The target was a fatty acid hydroxylase domain-containing protein from Myxococcota, or possibly one domain of it: MIGIPIGLVYSNACEWFIHRHVLHGQGRKKGSAWSFHWHEHHRLTRRHGFRDPNYERSMWGWHAQGKEALGVTMLAAAHLPLLPIAPFFTATVCYGAIRYHRAHKRAHLDPDWAREHLPWHYDHHMGPNQEANWCVTRPWFDHLMGTREPYAGTSREARDRARHSPGKTAC

Our starting binder was a nanobody, numbered here sequentially along its chain: DVQLVESGGGLVQPGGSLRLSCAASESISSFSLMAWYRQGPGEQRELVAVILNNGVTDYADSVKGRFTISRDNAKNMVYLLMSNLRPEDTAVYYCNRNQYGPWGQGTQVTVSS

Predicted structure:
Amino acid sequence: MIGIPIGLVYSNACEWFIHRHVLHGQGRKKGSAWSFHWHEHHRLTRRHGFRDPNYERSMWGWHAQGKEALGVTMLAAAHLPLLPIAPFFTATVCYGAIRYHRAHKRAHLDPDWAREHLPWHYDHHMGPNQEANWCVTRPWFDHLMGTREPYAGTSREARDRARHSPGKTAC
Amino acid sequence: DVQLVESGGGLVQPGGSLRLSCAASESISSFSLMAWYRQGPGEQRELVAVILNNGVTDYADSVKGRFTISRDNAKNMVYLLMSNLRPEDTAVYYCNRNQYGPWGQGTQVTVSS
Repeated sequence: MIGIPIGLVYSNACEWFIHRHVLHGQGRKKGSAWSFHWHEHHRLTRRHGFRDPNYERSMWGWHAQGKEALGVTMLAAAHLPLLPIAPFFTATVCYGAIRYHRAHKRAHLDPDWAREHLPWHYDHHMGPNQEANWCVTRPWFDHLMGTREPYAGTSREARDRARHSPGKTAC
Repeated sequence: DVQLVESGGGLVQPGGSLRLSCAASESISSFSLMAWYRQGPGEQRELVAVILNNGVTDYADSVKGRFTISRDNAKNMVYLLMSNLRPEDTAVYYCNRNQYGPWGQGTQVTVSS
């Protein structure tokens, strides 16, 4: 039973670490296997007011959502050998992977929902510093590591969103 | 989907006032942002004012101090109180929610002596 709280904390730490160092650190290089995150997902979300149209498509296509789904599935599967000796931890990690993908997908299909329920992730994409706010499902490790930078509900957000007219592309 | 209907425009003399209204077909309490834009003859649509769901506002420099945006969630209304109107404020005014709604017909404001 102690594996559940450990699994929750571990999963949030994985969100923070992988997002910062893998998806952004390695993903900025166009030839990287992780380039879909910075060069496709971030670009599309900024162009479409936090929406990413790839999440309207099948989860298993060769696009940003599909590559995310593959990566999250492989990460969860890498923990399955622990199931016989740490069943609660392993189940929690697998739950975390499912929750991550579902929450991330819903956020990028429903920006008002995301701004209310996952404001740290909304802030990551739409705020002035895309090298902050690394967590997605919970903000725990952003607070612990000092990388939480609020944006939603600020005058800066009001100014930025009003200048970005619906139906017009901005970068 | 959500329909937004602008009203309250008209012809007014310089220095006059108007209050524009934006009626929503659904509850606006869940909208994170409501904004007013305007488009003058031969010009691109530009921001006028914005209000977030927490009451934070921002204004274009050209209207700051003269225009006031407000929202009434209970009535599903967004307002733009325009004071000390100038001929350059002549435009079609549009309200918009959270960047996802289509543009409505707008309401014409004409400031002429």

The site lay mainly near the target's C-terminus, where a helical stretch carrying Ala158, Arg159, Arg161 and Ala162 ran between loops containing Gly153 and His164. Every structure and outcome you will meet was computed, and none was measured. Each mutant was compared with its parent, the best design up to that point.

## Mutant 1: positions 30 and 57

We began with valine in place of both Ser30 in CDR1 and Thr57 in CDR2, neither of which had steady target contact. Relative to the parent, the pair made the predicted interaction stronger. The pose shifted and Val57 grazed the target's Ser155, while Val30 made no steady contact. So little contact hardly explained the gain, but both mutations were carried forward.

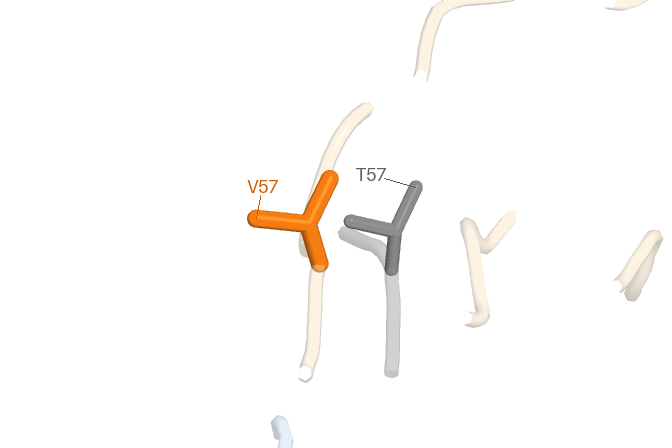
Valine in place of Thr57, with no target residue near enough to draw; close-ups show old side chains gray, new ones orange and target residues blue. Here and below, any dashes link polar atoms that lie close in one sampled model; a bond that most other predictions lack is treated as absent in the text.

## Mutant 2: positions 52 and 54

Next came phenylalanine in place of Leu52, which lay against the target's Gly153 and Ala158, and tyrosine in place of Asn54, which hydrogen-bonded to the Gly153 backbone. In the model, these left the binder far worse at binding. No reliable pose emerged, perhaps because two aromatic rings crowded a close-fitting patch.

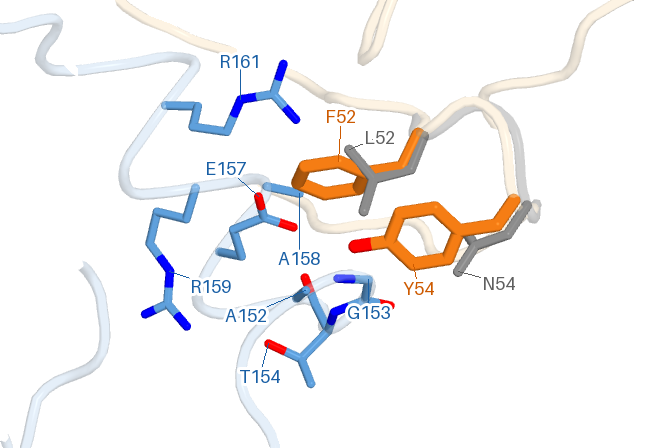
Phe52 and Tyr54 overlaid on the parent's pose, near target Gly153 and Ala158.

## Mutant 3: positions 33 and 100

Here we had isoleucine in place of Leu33, which rested on the target's Ala158, Arg161 and Ala162, and aspartate in place of CDR3's Tyr100, which brushed Arg163 and His164. This binder was predicted to bind about as strongly as the parent. In a shifted pose, Ile33 kept only Arg161 and Asp100 skimmed Lys168. A similar-sized hydrophobe seemed tolerable at 33, but the parent stayed.

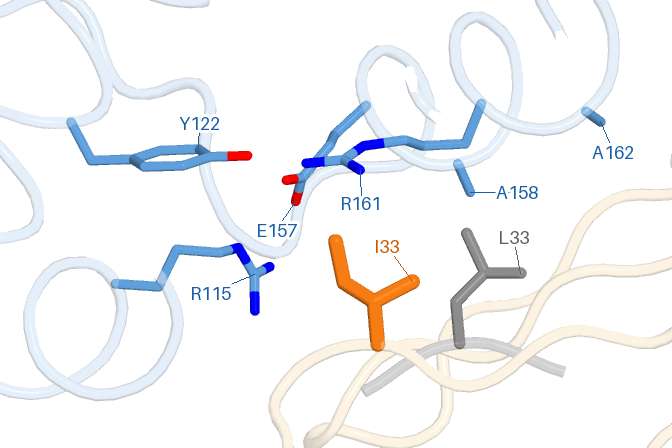
Isoleucine in place of Leu33, near target Ala158, Arg161 and Ala162.

## Mutant 4: positions 50 and 98

This mutant had glycine in place of Val50, which covered the target's Ala158 and Ala162, and arginine in place of Asn98, which just reached Ala162. The pair greatly weakened computed binding, and the model could not place the binder with confidence. Glycine may have left a hydrophobic gap, or arginine may have been repelled by this arginine-rich site.

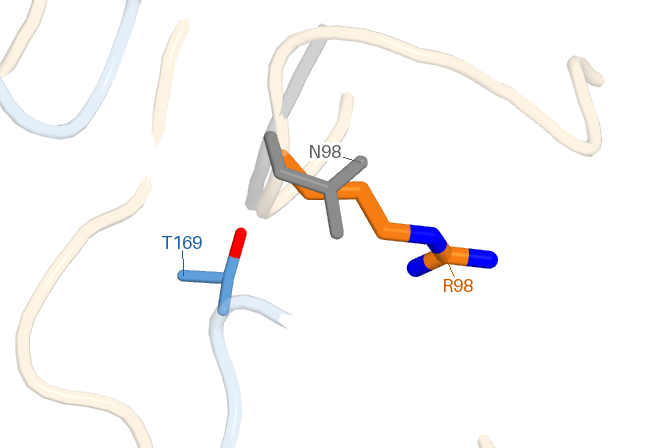
Arginine in place of Asn98, overlaid on the parent's pose near target Thr169.

## Mutant 5: positions 33 and 52

Then came arginine in place of Leu33 and proline in place of Leu52, two leucines that shared the target's Ala158. When these entered the parent, predicted binding was severely weakened, with no dependable pose. Arginine would bring like charge toward the target's Arg161, and proline could distort CDR2; either might have sufficed.

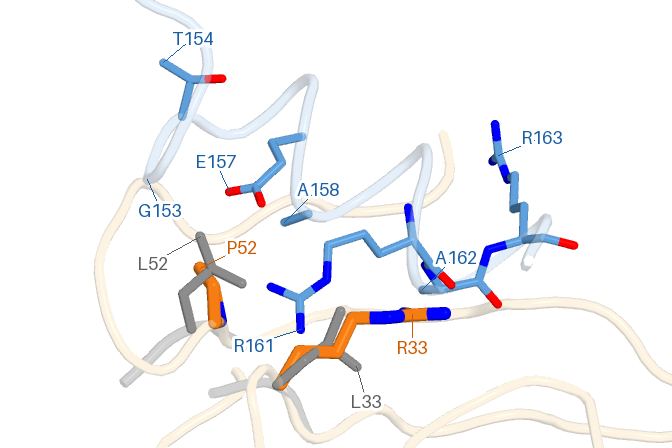
Arg33 and Pro52 overlaid on the parent's pose, near target Gly153, Ala158 and Arg161.

## Mutant 6: positions 52 and 97

We next saw isoleucine in place of Leu52, the partner of target Gly153 and Ala158, and histidine in place of Arg97, which had no steady contact. Together they made the modelled interaction weaker than the parent's, and the pose was uncertain. Leucine's exact shape may have mattered, though Arg97 could have been supporting CDR3.

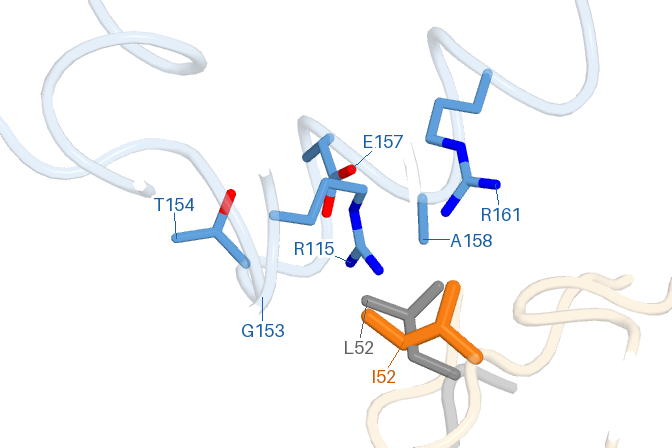
Isoleucine in place of Leu52, near target Gly153 and Ala158.

## Mutant 7: positions 32 and 58

Now take aspartate in place of Ser32, which hydrogen-bonded to the target's Arg161, and glutamate in place of Asp58, which touched Ser155 and formed a salt bridge with Arg159. In the model, the binder appeared no better or worse, so the parent stayed. Asp32 bridged to Arg161 but sat near the target's like-charged Glu157. Glu58 kept the old contacts, while the binder's Val56 lost Thr154. Gains and losses may have cancelled.

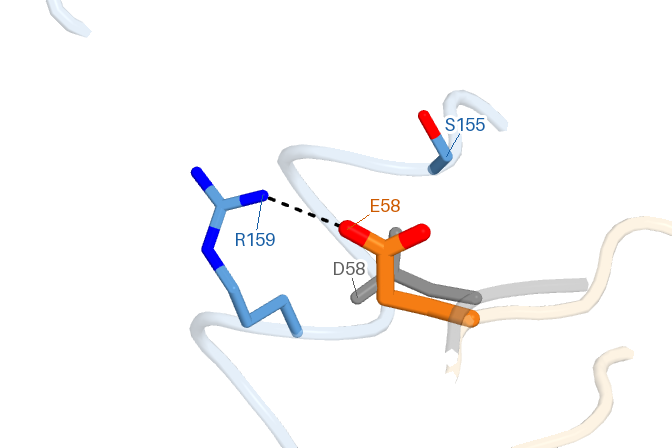
Glutamate in place of Asp58, beside target Ser155 and Arg159.

## Mutant 8: position 32

Aspartate in place of Ser32, the hydrogen-bond partner of target Arg161, then came alone. This binder was predicted to bind more strongly and became the parent. A salt bridge replaced the neutral hydrogen bond, the likely source of the gain. In hindsight, the longer Glu58 had probably offset that benefit.

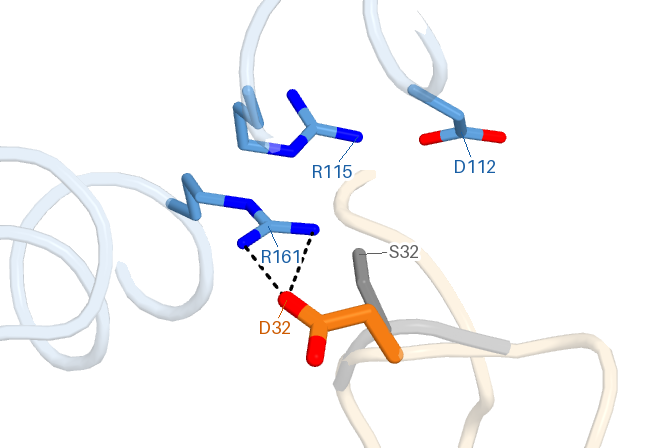
Aspartate in place of Ser32, with target Asp112, Arg115 and Arg161.

## Mutant 9: positions 33 and 58

This one had tyrosine in place of Leu33, which sat against the target's helix, and lysine in place of Asp58, the salt-bridge partner of Arg159. The pair sharply weakened predicted binding, leaving no trustworthy pose. Lysine presumably turned attraction into repulsion, and tyrosine's bulk may have added trouble.

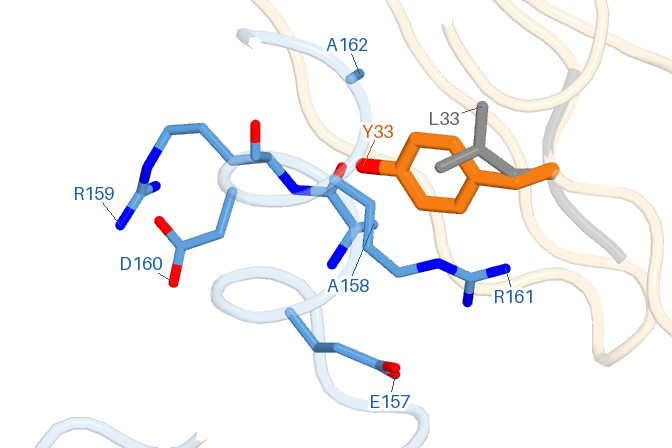
Tyrosine in place of Leu33, overlaid on the parent's pose near target Ala158, Arg161 and Ala162.

## Mutant 10: positions 56 and 100

Next were alanine in place of Val56, which contacted the target's Thr154 and Ser155, and phenylalanine in place of Tyr100, which leaned on His164. With these introduced, computed binding was weakened. Phe100 kept His164 and added Ser165, and new hydrogen bonds appeared elsewhere, but Ala56 only skimmed the target and the binder's Leu33 lost Ala158. Thinner packing was a plausible cause.

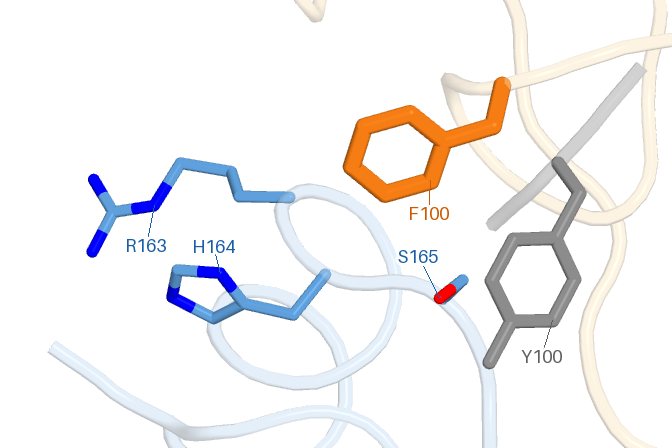
Phenylalanine in place of Tyr100, near target Arg163, His164 and Ser165, with the parent overlaid on the new pose.

## Mutant 11: position 100

Alanine in place of Tyr100 removed the ring that lay on the target's His164. The predicted interaction was neither stronger nor weaker, and the parent stayed. Ala100 merely brushed Pro166, while the binder's Gln99 gained hydrogen bonds to the backbone of Ala162 and Arg163, perhaps compensating.

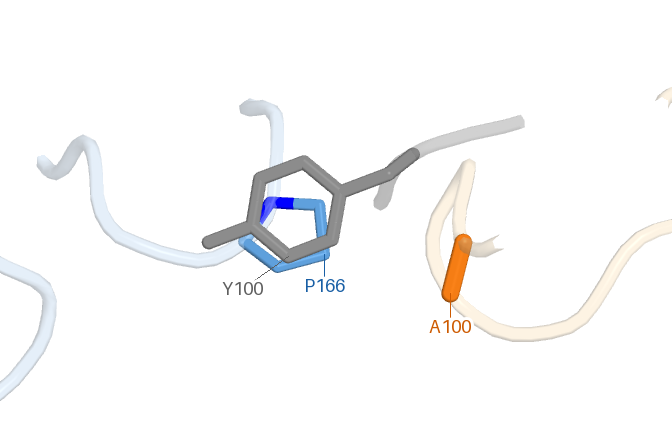
Alanine in place of Tyr100, near target Pro166, with the parent overlaid on the new pose.

## Mutant 12: position 32

Then we had phenylalanine in place of Asp32, which paired with the target's Arg161. In the model, this left the binder much worse at binding, without a credible pose. Serine had been workable here, so lost charge was probably only part of it; a large nonpolar ring likely fitted this charged corner poorly.

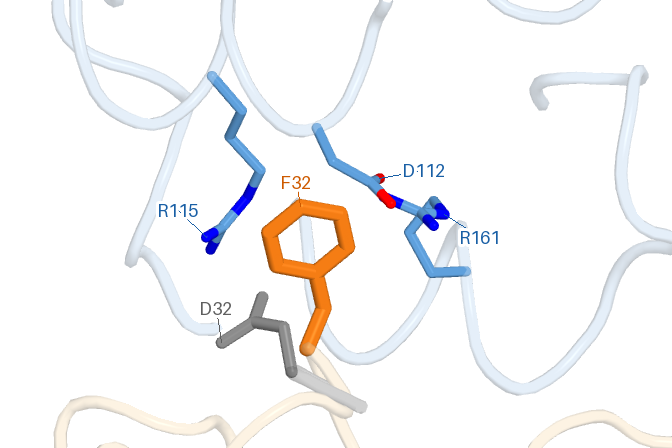
Phenylalanine in place of Asp32, with target Asp112, Arg115 and Arg161.

## Mutant 13: positions 32 and 99

This mutant had serine in place of Asp32, the salt-bridge partner of target Arg161, and arginine in place of Gln99, which lightly touched Ala162 and His164. It was predicted to bind more weakly than the parent. Ser32 returned to a plain hydrogen bond, and Arg99 made only glancing contacts. Losing the salt bridge could explain this, although arginine's share was unknown.

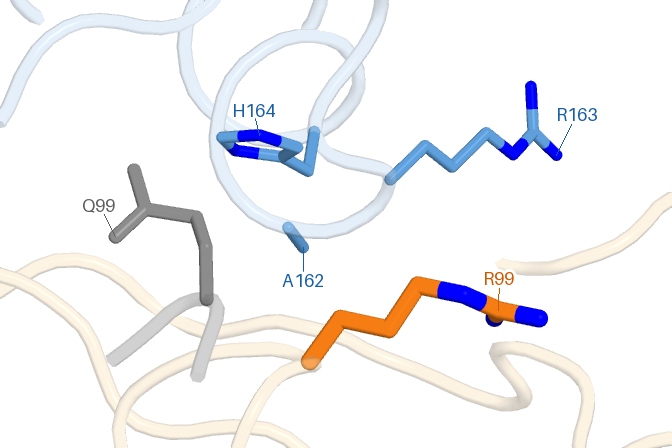
Arginine in place of Gln99, near target Ala162, Arg163 and His164, with the parent overlaid on the new pose.

## Mutant 14: position 100

Lysine in place of Tyr100 again changed the residue resting on the target's His164. The mutation left computed binding about as it was, and was not kept. Lys100 found no steady partner, while the binder's Gln99 hydrogen-bonded to the Ala162 backbone. In this parent, the ring seemed dispensable.

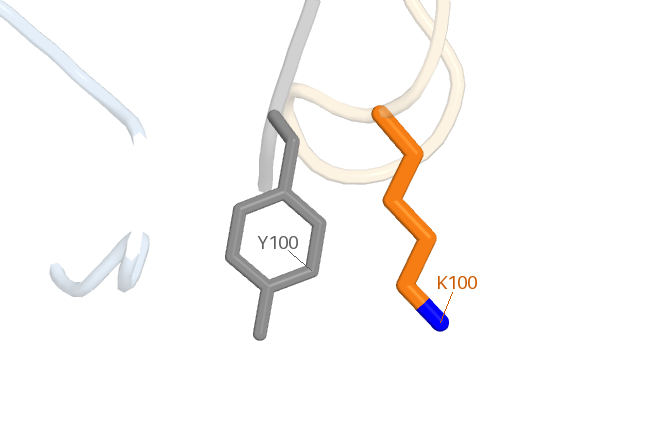
Lysine in place of Tyr100, with the parent overlaid on the new pose and no target residue near enough to draw.

## Mutant 15: positions 30 and 99

Here came serine in place of Val30, which had no steady contact, and proline in place of Gln99, which grazed the target's Ala162 and His164. When both were introduced, predicted binding improved, giving a new parent. Pro99 nestled against Ala162, Arg163 and His164, and the binder's Tyr100 gained a hydrogen bond to the Ser165 backbone. Proline may have braced CDR3 in a useful shape. It was not tested alone, but Ser30 still had no steady partner.

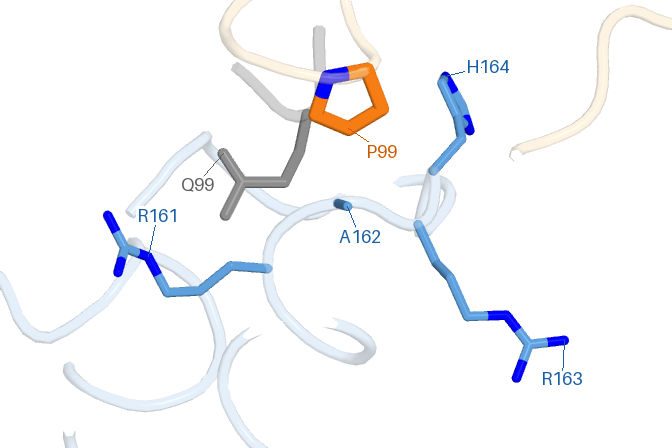
Proline in place of Gln99, beside target Ala162, Arg163 and His164.

## Mutant 16: position 57

Tyrosine in place of Val57 enlarged a residue that only just met the target's Ser155. Relative to the parent, it made the modelled interaction weaker. Tyr57 touched Ser155 just as lightly, so the contacts offered no clear explanation.

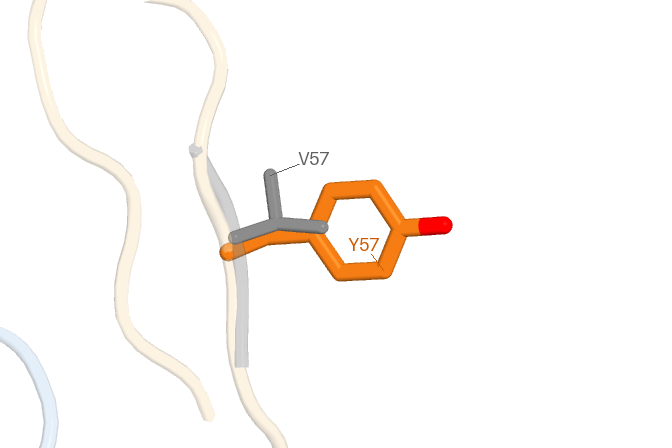
Tyrosine in place of Val57, with no target residue near enough to draw.

## Mutant 17: positions 33 and 98

This mutant had tryptophan in place of Leu33, now against the target's Arg161 and Ala162, and lysine in place of Asn98, now against Ala170. In the model, these left the binder far worse at binding. Trp33 kept both contacts, but Lys98 had no steady partner, and the binder's Tyr100 lost Ala170 and its Ser165 hydrogen bond. Either bulk or charge may have unsettled CDR3.

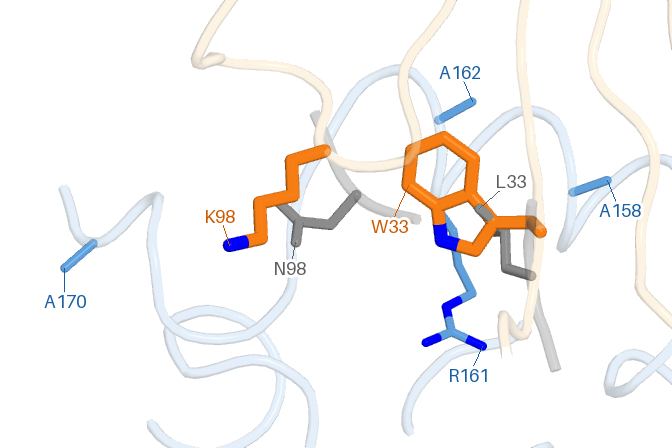
Trp33 and Lys98, with target Ala158, Arg161, Ala162 and Ala170.

## What the predictions favored

The best design was mutant 15, with Val57, Asp32 and Pro99 as its net mutations. It was predicted to bind far better than the start, through a confidently modelled interface: DVQLVESGGGLVQPGGSLRLSCAASESISSFDLMAWYRQGPGEQRELVAVILNNGVVDYADSVKGRFTISRDNAKNMVYLLMSNLRPEDTAVYYCNRNPYGPWGQGTQVTVSS

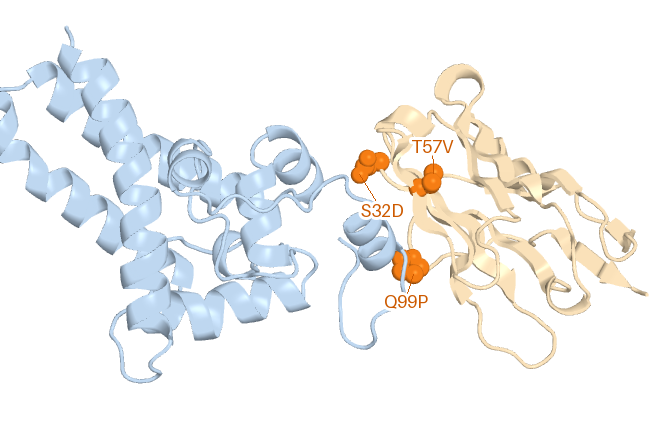
The final complex, with the target pale blue, the binder pale orange and side chains that differ from the start as orange spheres.

The predictions favored aspartates at binder positions 32 and 58, facing the target's Arg161 and Arg159, with direct evidence strongest for 32. Between them, they favored medium-sized hydrophobes, Leu33, Val50 and Leu52, over the target's Ala158 and Ala162, beside framework Tyr37 and Leu47. Asn54 and Val56 held the target's Gly153 to Ser155 stretch, and Pro99 fitted against Ala162 to His164. Position 100 was permissive, at least before proline arrived next door.

The things to avoid, by these predictions, were aromatic bulk at 32 or 57 and, judging only from paired mutations, large rings at 33, 52 or 54, smaller side chains at 50 or 56, and positive charge at 33, 58 or 98.